Target: DNA alkylation repair enzyme, from Bacteria: MTARPTLTAHLIESITVLSVWTGTDSERIRRFTSEALCPRGVWAKHIAALKHDPELGLQILEPLRSDTSRYVQDSVANWINDASKTQPEWVGQFADRWLQESPTPETTRIVSRGLRSIRD
Starting binder, a 69-residue minibinder: NPSREAWIEALNLLYELGIALERNDARRARRLLRKIRRLISSWSPPSREGMEALTQLMISIGEESARRQ

A model of the two together, with the target as the first chain:
Amino acid sequence: MTARPTLTAHLIESITVLSVWTGTDSERIRRFTSEALCPRGVWAKHIAALKHDPELGLQILEPLRSDTSRYVQDSVANWINDASKTQPEWVGQFADRWLQESPTPETTRIVSRGLRSIRD
Amino acid sequence: NPSREAWIEALNLLYELGIALERNDARRARRLLRKIRRLISSWSPPSREGMEALTQLMISIGEESARRQ
Repeated sequence: MTARPTLTAHLIESITVLSVWTGTDSERIRRFTSEALCPRGVWAKHIAALKHDPELGLQILEPLRSDTSRYVQDSVANWINDASKTQPEWVGQFADRWLQESPTPETTRIVSRGLRSIRD
Repeated sequence: NPSREAWIEALNLLYELGIALERNDARRARRLLRKIRRLISSWSPPSREGMEALTQLMISIGEESARRQ
């Protein structure tokens, strides 16, 4: 009997926990939630599972889309930038939606920085 | 691999570690690190991938703390 990889077996539960953490007062913890599931970060070998359900990653990013902390904004933008290199159409679609639904300076900064690789 | 409950416990300890680092509470941070190591050692069966993942997450949250200070 082959042991299942822990990260894959618990990915959905991990996302659920991290999505709750996006509401904490701590910008360190909020930034961490974005960094943990970054396509090129700690969980990189599990990014393939997110390709089948891209909304899983978006559950973490949605609550952060207008975060007041530049520290958090930079992390969310880097997540978007990394994803745009392999899924530019999907990223463009939700970024446009974010700007329509949340027309704030914070969201604008996140989207502008996040799309930098597919606009330059 | 660890059970679902054991993995969630590990994540909650990681949250507390992040808070301790934010507050510069080195004594609590060291205590939490020992607690995490004991938790990993208690997993049955042992999970190398789980240990490596949690270790990488601990490093990641610690590096963000150091850069902010």

Structures and the direction of every binding change below were computed, and no measurement has confirmed them.

Design 1: E22L and R68V

Two mutations were made to the starting binder, the first incumbent. In helix 1, Glu22 hydrogen-bonded to the target's Ser26 and lay against its Arg28. In helix 3, Arg68 formed a salt bridge with the target's Glu27 and rested on Tyr71, though it also sat near the like-charged Arg28.

Binding by the E22L and R68V variant was predicted to trail that of the incumbent. No reliable pose came with it, so the new contacts are unknown. A likely reason is that Leu and Val cannot replace charged partners for Arg28 and Glu27. The incumbent stayed.

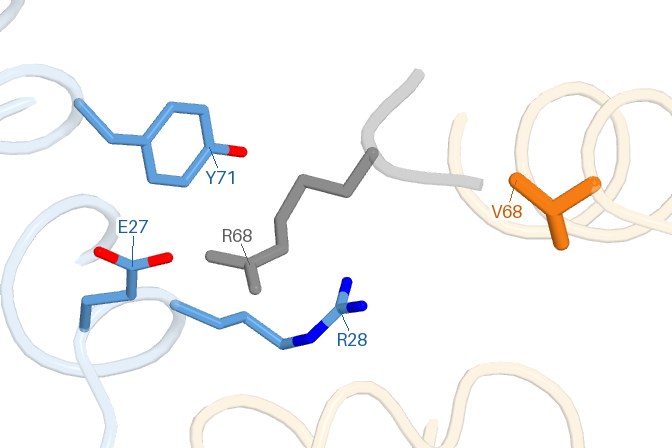
Close-up of R68V laid onto the earlier design's pose, with the old side chain gray, the new one orange and the target's Glu27, Arg28 and Tyr71 blue. Only one of the repeated predictions is pictured each time, with dashes for its possible hydrogen bonds; the discussion ignores those that don't recur across predictions.

Design 2: L54F

Leu54, in helix 3, had no lasting contact with the target. The mutation swapped one greasy side chain for a larger, aromatic one.

With L54F, this binder was predicted to grip the target worse. The pose was again too uncertain to read, and since Leu54 had touched nothing, the contacts do not explain the result. The incumbent stayed.

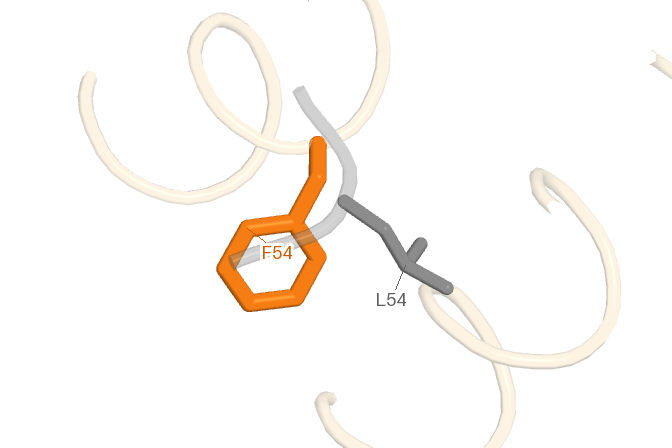
Close-up of L54F laid onto the earlier design's pose, with no target residue near enough to be drawn.

Design 3: L11Y and S65K

Leu11, in helix 1, was nestled against the target's Ser14, Val17 and Trp21. Ser65, in helix 3, only grazed Arg28.

The binder was changed by L11Y and S65K, and what followed for predicted binding was impairment. No dependable pose was available. Tyr is bulkier and more polar than Leu, and Lys brings a positive charge toward Arg28; either could have hurt, and the pair cannot be separated. The incumbent stayed.

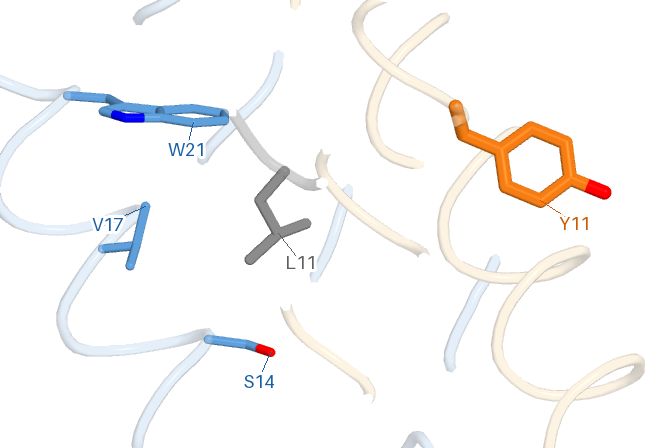
Close-up of L11Y laid onto the earlier design's pose, with the target's Ser14, Val17 and Trp21.

Design 4: P2S and R68Y

Pro2, in the loop before helix 1, lay on the target's Thr6, and its backbone hydrogen-bonded to His10. Arg68 still had its salt bridge with Glu27 and its contact with Tyr71.

With P2S and R68Y in place, the binder was predicted to underperform the incumbent. The new contacts could not be modelled with confidence. Tyr has no charge to offer Glu27, which may have contributed, but the share of P2S is unknown. The incumbent stayed.

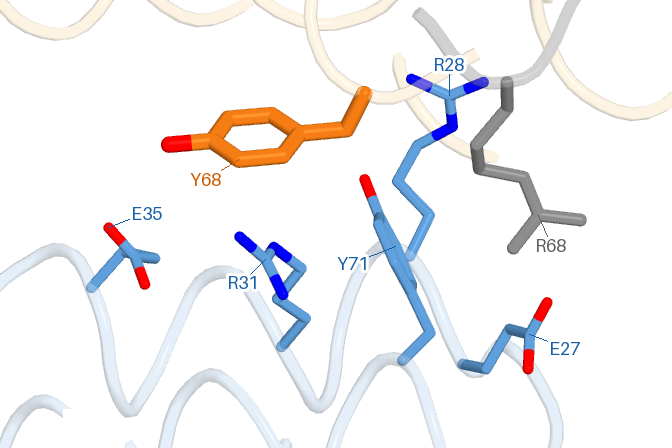
Close-up of R68Y laid onto the earlier design's pose, with the target's Glu27, Arg28, Arg31, Glu35 and Tyr71.

Design 5: N1S and E22D

Asn1, in the opening loop, brushed the target's Thr6 and Ala9. Glu22 held its hydrogen bond to Ser26 and its contact with Arg28. The second mutation kept the negative charge on a shorter side chain.

Applied to this binder, N1S and E22D were predicted to be strongly beneficial for binding the target. Asp22 kept both contacts and added a salt bridge with Arg28, while Ser1 settled on Thr6. Elsewhere, Ile19 came to rest on Ile29, and Arg68 was no longer close to Arg28. The closer charge pairing probably helped, though the two mutations were not tested apart. This design became the incumbent, carrying Ser1 and Asp22.

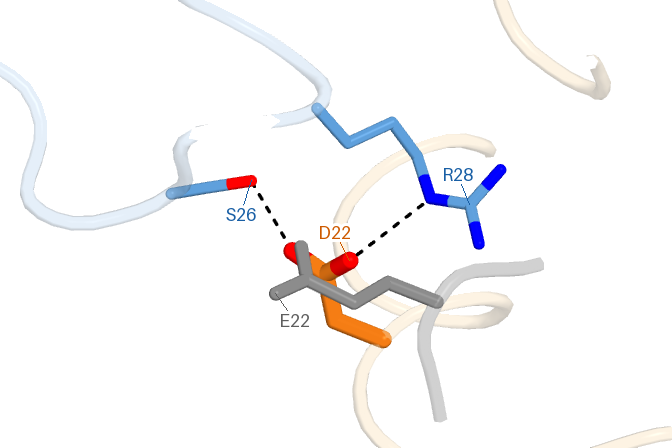
Close-up of E22D, with the target's Ser26 and Arg28.

Design 6: Y15F and I61L

Tyr15, in helix 1, lay against the target's Trp21 and Ile29 and hydrogen-bonded to Thr24. Ile61, in helix 3, touched Arg28, Ile29 and Phe32, and its backbone hydrogen-bonded to Arg28.

Binding by the Y15F and I61L variant was predicted to trail far behind that of the incumbent. Phe15 still covered Trp21, Thr24 and Ile29 but had lost the hydrogen bond, as expected without a hydroxyl. Leu61 kept only Phe32, and Leu11 came away from Trp21. Which mutation did more harm is unclear. The incumbent stayed.

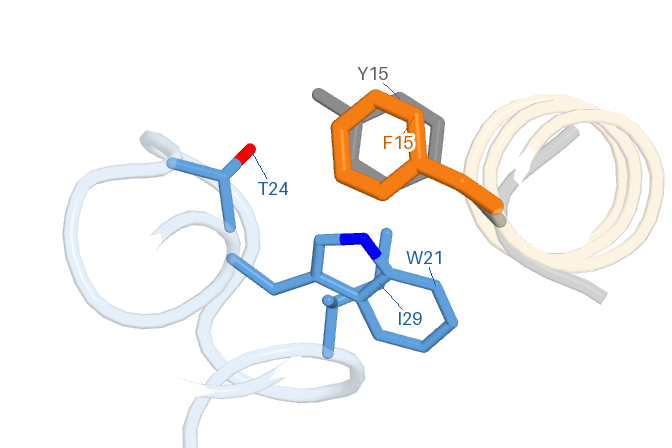
Close-up of Y15F, with the target's Trp21, Thr24 and Ile29.

Design 7: L11I

Leu11 now rested on the target's Ser14 and Trp21. The mutation, made alone, exchanged it for a side chain of the same size and greasiness but a different shape.

With L11I, this binder was predicted to grip the target much worse. No trustworthy pose accompanied the result. Polarity and size barely changed, so shape is the likeliest cause, though no contacts are available to show it. The incumbent stayed.

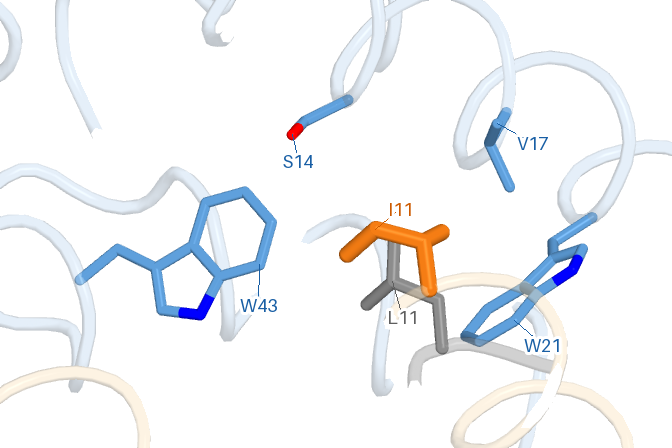
Close-up of L11I, with the target's Ser14, Val17, Trp21 and Trp43.

Design 8: D22N

Asp22 hydrogen-bonded to the target's Ser26 and formed a salt bridge with Arg28. The single mutation to Asn kept a polar side chain of similar size but removed its charge.

The binder was changed by D22N, and what followed for predicted binding was severe impairment. The pose could not be trusted, so the fate of the hydrogen bond is unknown. The lost negative charge opposite Arg28 is the probable reason. The incumbent stayed.

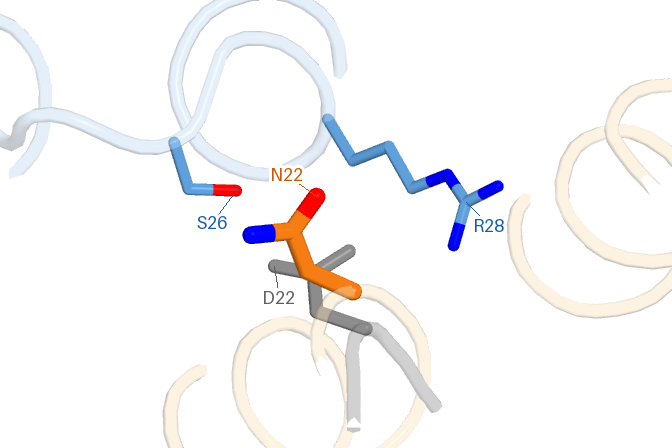
Close-up of D22N, with the target's Ser26 and Arg28.

Design 9: L54F

The mutation from Design 2 was tried again, now alongside Ser1 and Asp22. Leu54 still made no lasting contact with the target.

With L54F in place, the binder was predicted to outbind the incumbent. Phe54 itself made no steady contact either. Around it, Leu14 gained Phe32 and Trp7 gained Leu7, while Ser1 left Thr6 and Leu57 left Ala36. The contacts give no clear reason for the gain, or for the opposite result in the starting binder. This design became the incumbent, adding Phe54.

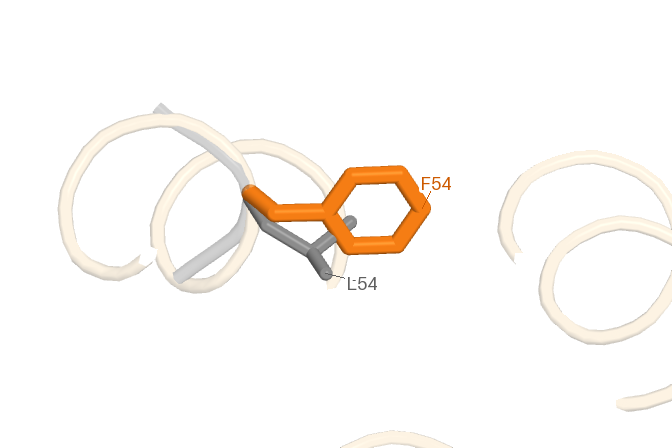
Close-up of L54F, with no target residue near enough to be drawn.

Design 10: Y15F and I61L

This pair, too, was tried again, now with Phe54 present. Tyr15 lay against the target's Trp21, Thr24 and Ile29, this time with no hydrogen bond modelled. Ile61 touched Arg28 and Phe32, with a backbone hydrogen bond to Arg28.

Applied to this binder, Y15F and I61L were predicted to be detrimental to binding the target. Yet both new residues kept the contacts of the old ones. Leu14 lost Phe32 and Leu57 regained Ala36, which hardly accounts for the drop. The incumbent stayed.

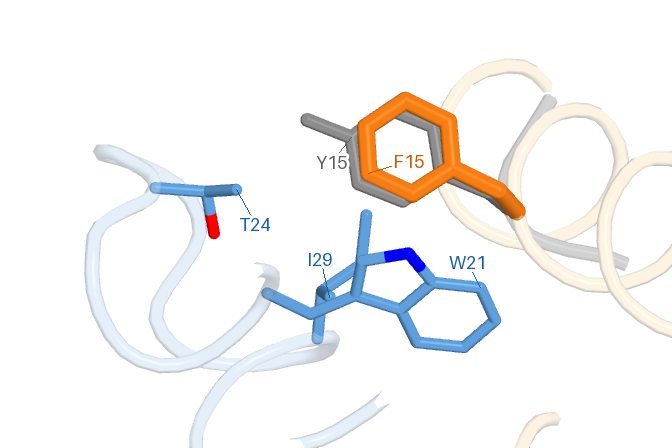
Close-up of Y15F, with the target's Trp21, Thr24 and Ile29.

Design 11: E64A

Glu64, in helix 3, formed a salt bridge with the target's Arg28. The mutation, made alone, cut the side chain back to a small, uncharged one.

Binding by the E64A variant was predicted to resemble that of the incumbent. The salt bridge was gone, and the backbone at Ala64 hydrogen-bonded to Tyr71 instead. Asp22 also supplies negative charge to Arg28, which may be why Glu64 could be spared. The incumbent stayed.

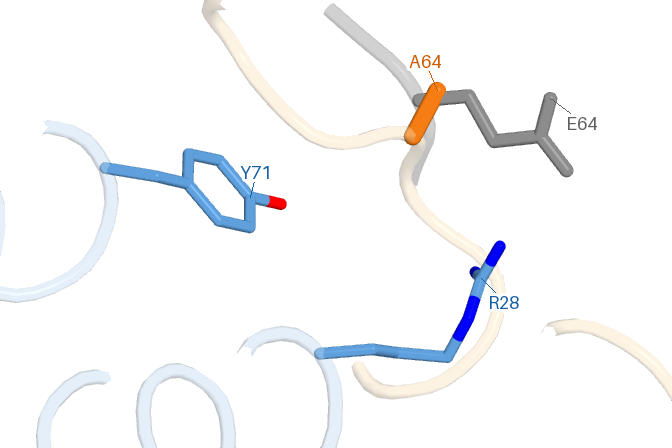
Close-up of E64A, with the target's Arg28 and Tyr71.

Design 12: E49Q and G62Y

Glu49, in helix 3, touched the target's Pro5 and His46 and hydrogen-bonded to Thr6, including its backbone. Gly62, also in helix 3, merely skimmed Arg28.

With E49Q and G62Y, this binder was predicted to grip the target better. The pose shifted: Gln49 held no lasting contact, Tyr62 lay on Arg28, and Phe54 now reached Phe32 and Ala36. Tyr62's large aromatic ring, where Gly had no side chain, may have helped, but neither mutation was isolated. This design became the incumbent, adding Gln49 and Tyr62.

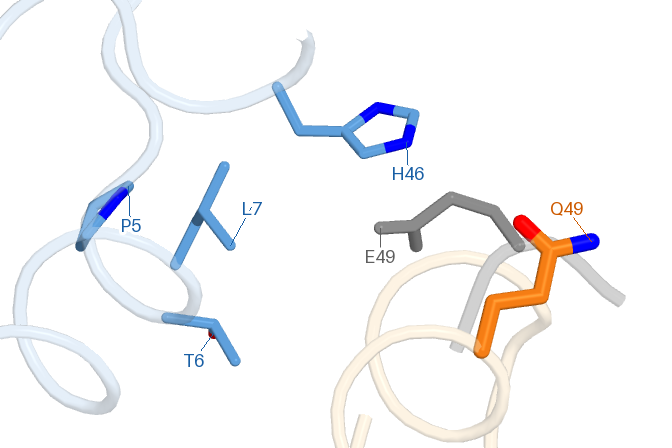
Close-up of E49Q, with the target's Pro5, Thr6, Leu7 and His46.

Design 13: Y15W and M58R

Tyr15 lay against the target's Trp21, Thr24 and Ile29 and again hydrogen-bonded to Thr24. Met58, in helix 3, rested on Phe32.

The binder was changed by Y15W and M58R, and what followed for predicted binding was no clear net effect. Trp15 kept all three neighbors without the hydrogen bond, and Arg58 touched Arg28 as well as Phe32. Trp's broad aromatic surface probably made it a fair stand-in for Tyr. The incumbent stayed.

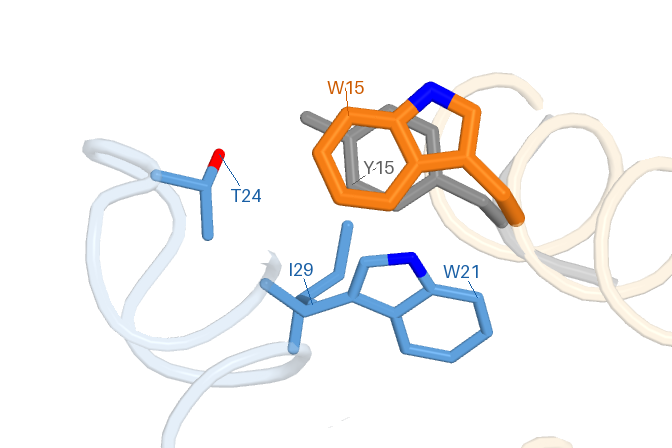
Close-up of Y15W, with the target's Trp21, Thr24 and Ile29.

Design 14: I19L and D22E

Ile19, in helix 1, lay on the target's Ile29. Asp22 held its hydrogen bond to Ser26 and its salt bridge with Arg28.

With I19L and D22E in place, the binder was predicted to roughly match the incumbent. Leu19 stayed on Ile29, and Glu22 kept both polar contacts. Each mutation preserved the character of its side chain, greasy or negative, which fits the small effect. The incumbent stayed.

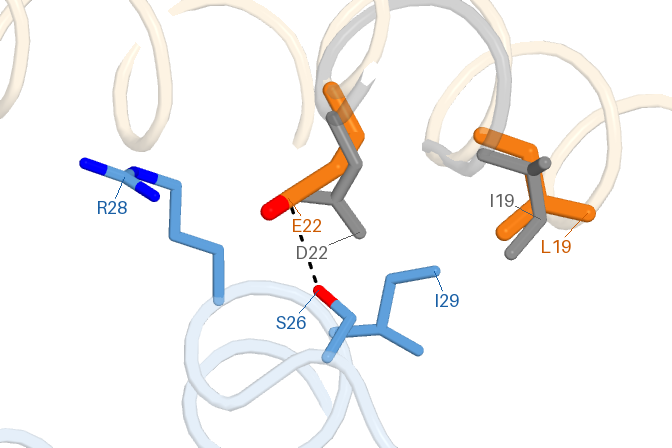
Close-up of D22E and I19L, with the target's Ser26, Arg28 and Ile29.

Design 15: E64D and S65A

Glu64 now only skimmed the target's Tyr71. Ser65 hydrogen-bonded to Arg28 and lay against both Arg28 and Tyr71.

Applied to this binder, E64D and S65A were predicted to be about neutral for binding the target. Asp64 made no lasting contact, and Ala65 still touched Arg28 but lost the hydrogen bond and Tyr71. That bond may add little while other residues hold Arg28. The incumbent stayed.

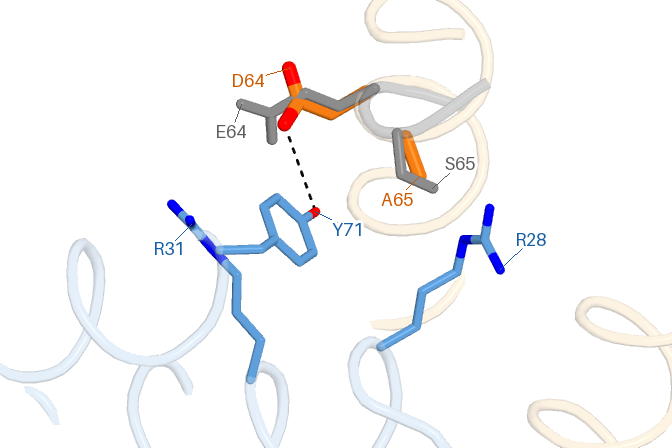
Close-up of S65A and E64D, with the target's Arg28, Arg31 and Tyr71.

Design 16: R4G and I19A

Arg4, at the start of helix 1, barely reached the target's Glu13, having lost the salt bridge it made in the starting binder. Ile19 lay on Ile29.

Binding by the R4G and I19A variant was predicted to resemble that of the incumbent. Gly4 grazed His10 and Glu13, Ala19 only brushed Ile29, and Pro2 came off His10. Arg4 had little contact left to lose, which may explain part of the tolerance. The incumbent stayed.

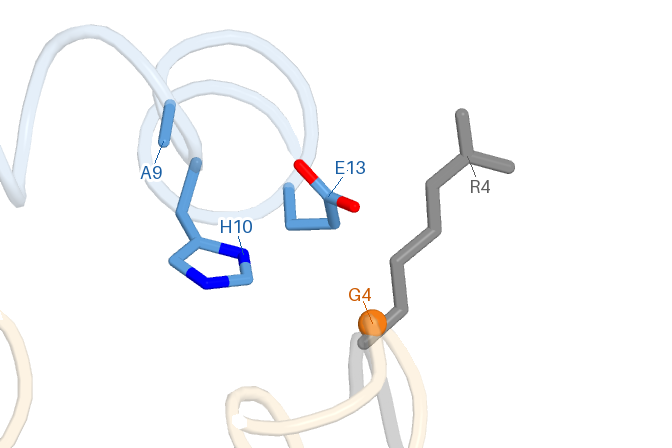
Close-up of R4G, with the target's Ala9, His10 and Glu13.

The final design

The overall best was the binder from Design 12, carrying N1S, E22D, E49Q, L54F and G62Y. It was predicted to bind far better than the starting binder.

Final binder: SPSREAWIEALNLLYELGIALDRNDARRARRLLRKIRRLISSWSPPSRQGMEAFTQLMISIYEESARRQ

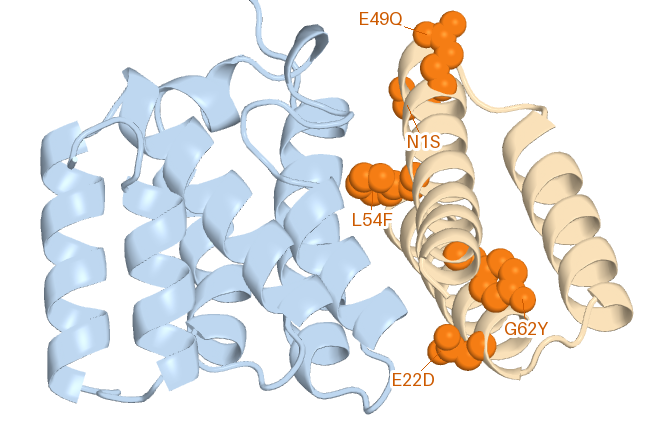
The whole final complex, target pale blue and binder pale orange, with the side chains that differ from the start as orange spheres.

What this target wants from a binder

The predictions favor two helices laid over a greasy, aromatic surface, with negative charge at its edge. In helix 1, Leu11, Leu14, Tyr15 and Ile19 covered the target's Val17, Trp21, Ile29 and Phe32. In helix 3, Phe54, Leu57, Met58 and Ile61 gathered around Phe32, Ala36 and neighboring residues.

Position 22 gave the clearest lesson. Asp and Glu both served there, opposite Arg28, while uncharged Asn was predicted to be far worse. Leu also fell in a losing pair. Position 11 favored Leu: even Ile, tested alone, was strongly disfavored.

Position 15 called for a large aromatic residue. Trp was tolerated, and Phe appeared only in losing pairs with I61L, so the value of the hydroxyl remains open. Position 19 accepted Leu and even Ala, each within a pair. Glu64 looked dispensable. Tyr62 and Phe54 are worth keeping, but the benefit of Phe54 depended on the rest of the binder.

The predictions advise against removing the negative charge near Arg28 or reshaping Leu11. Adding positive charge near Arg28 calls for caution: S65K fell in a losing pair, yet M58R was tolerated in another. Replacing Arg68 also coincided with weaker predicted binding, but never on its own.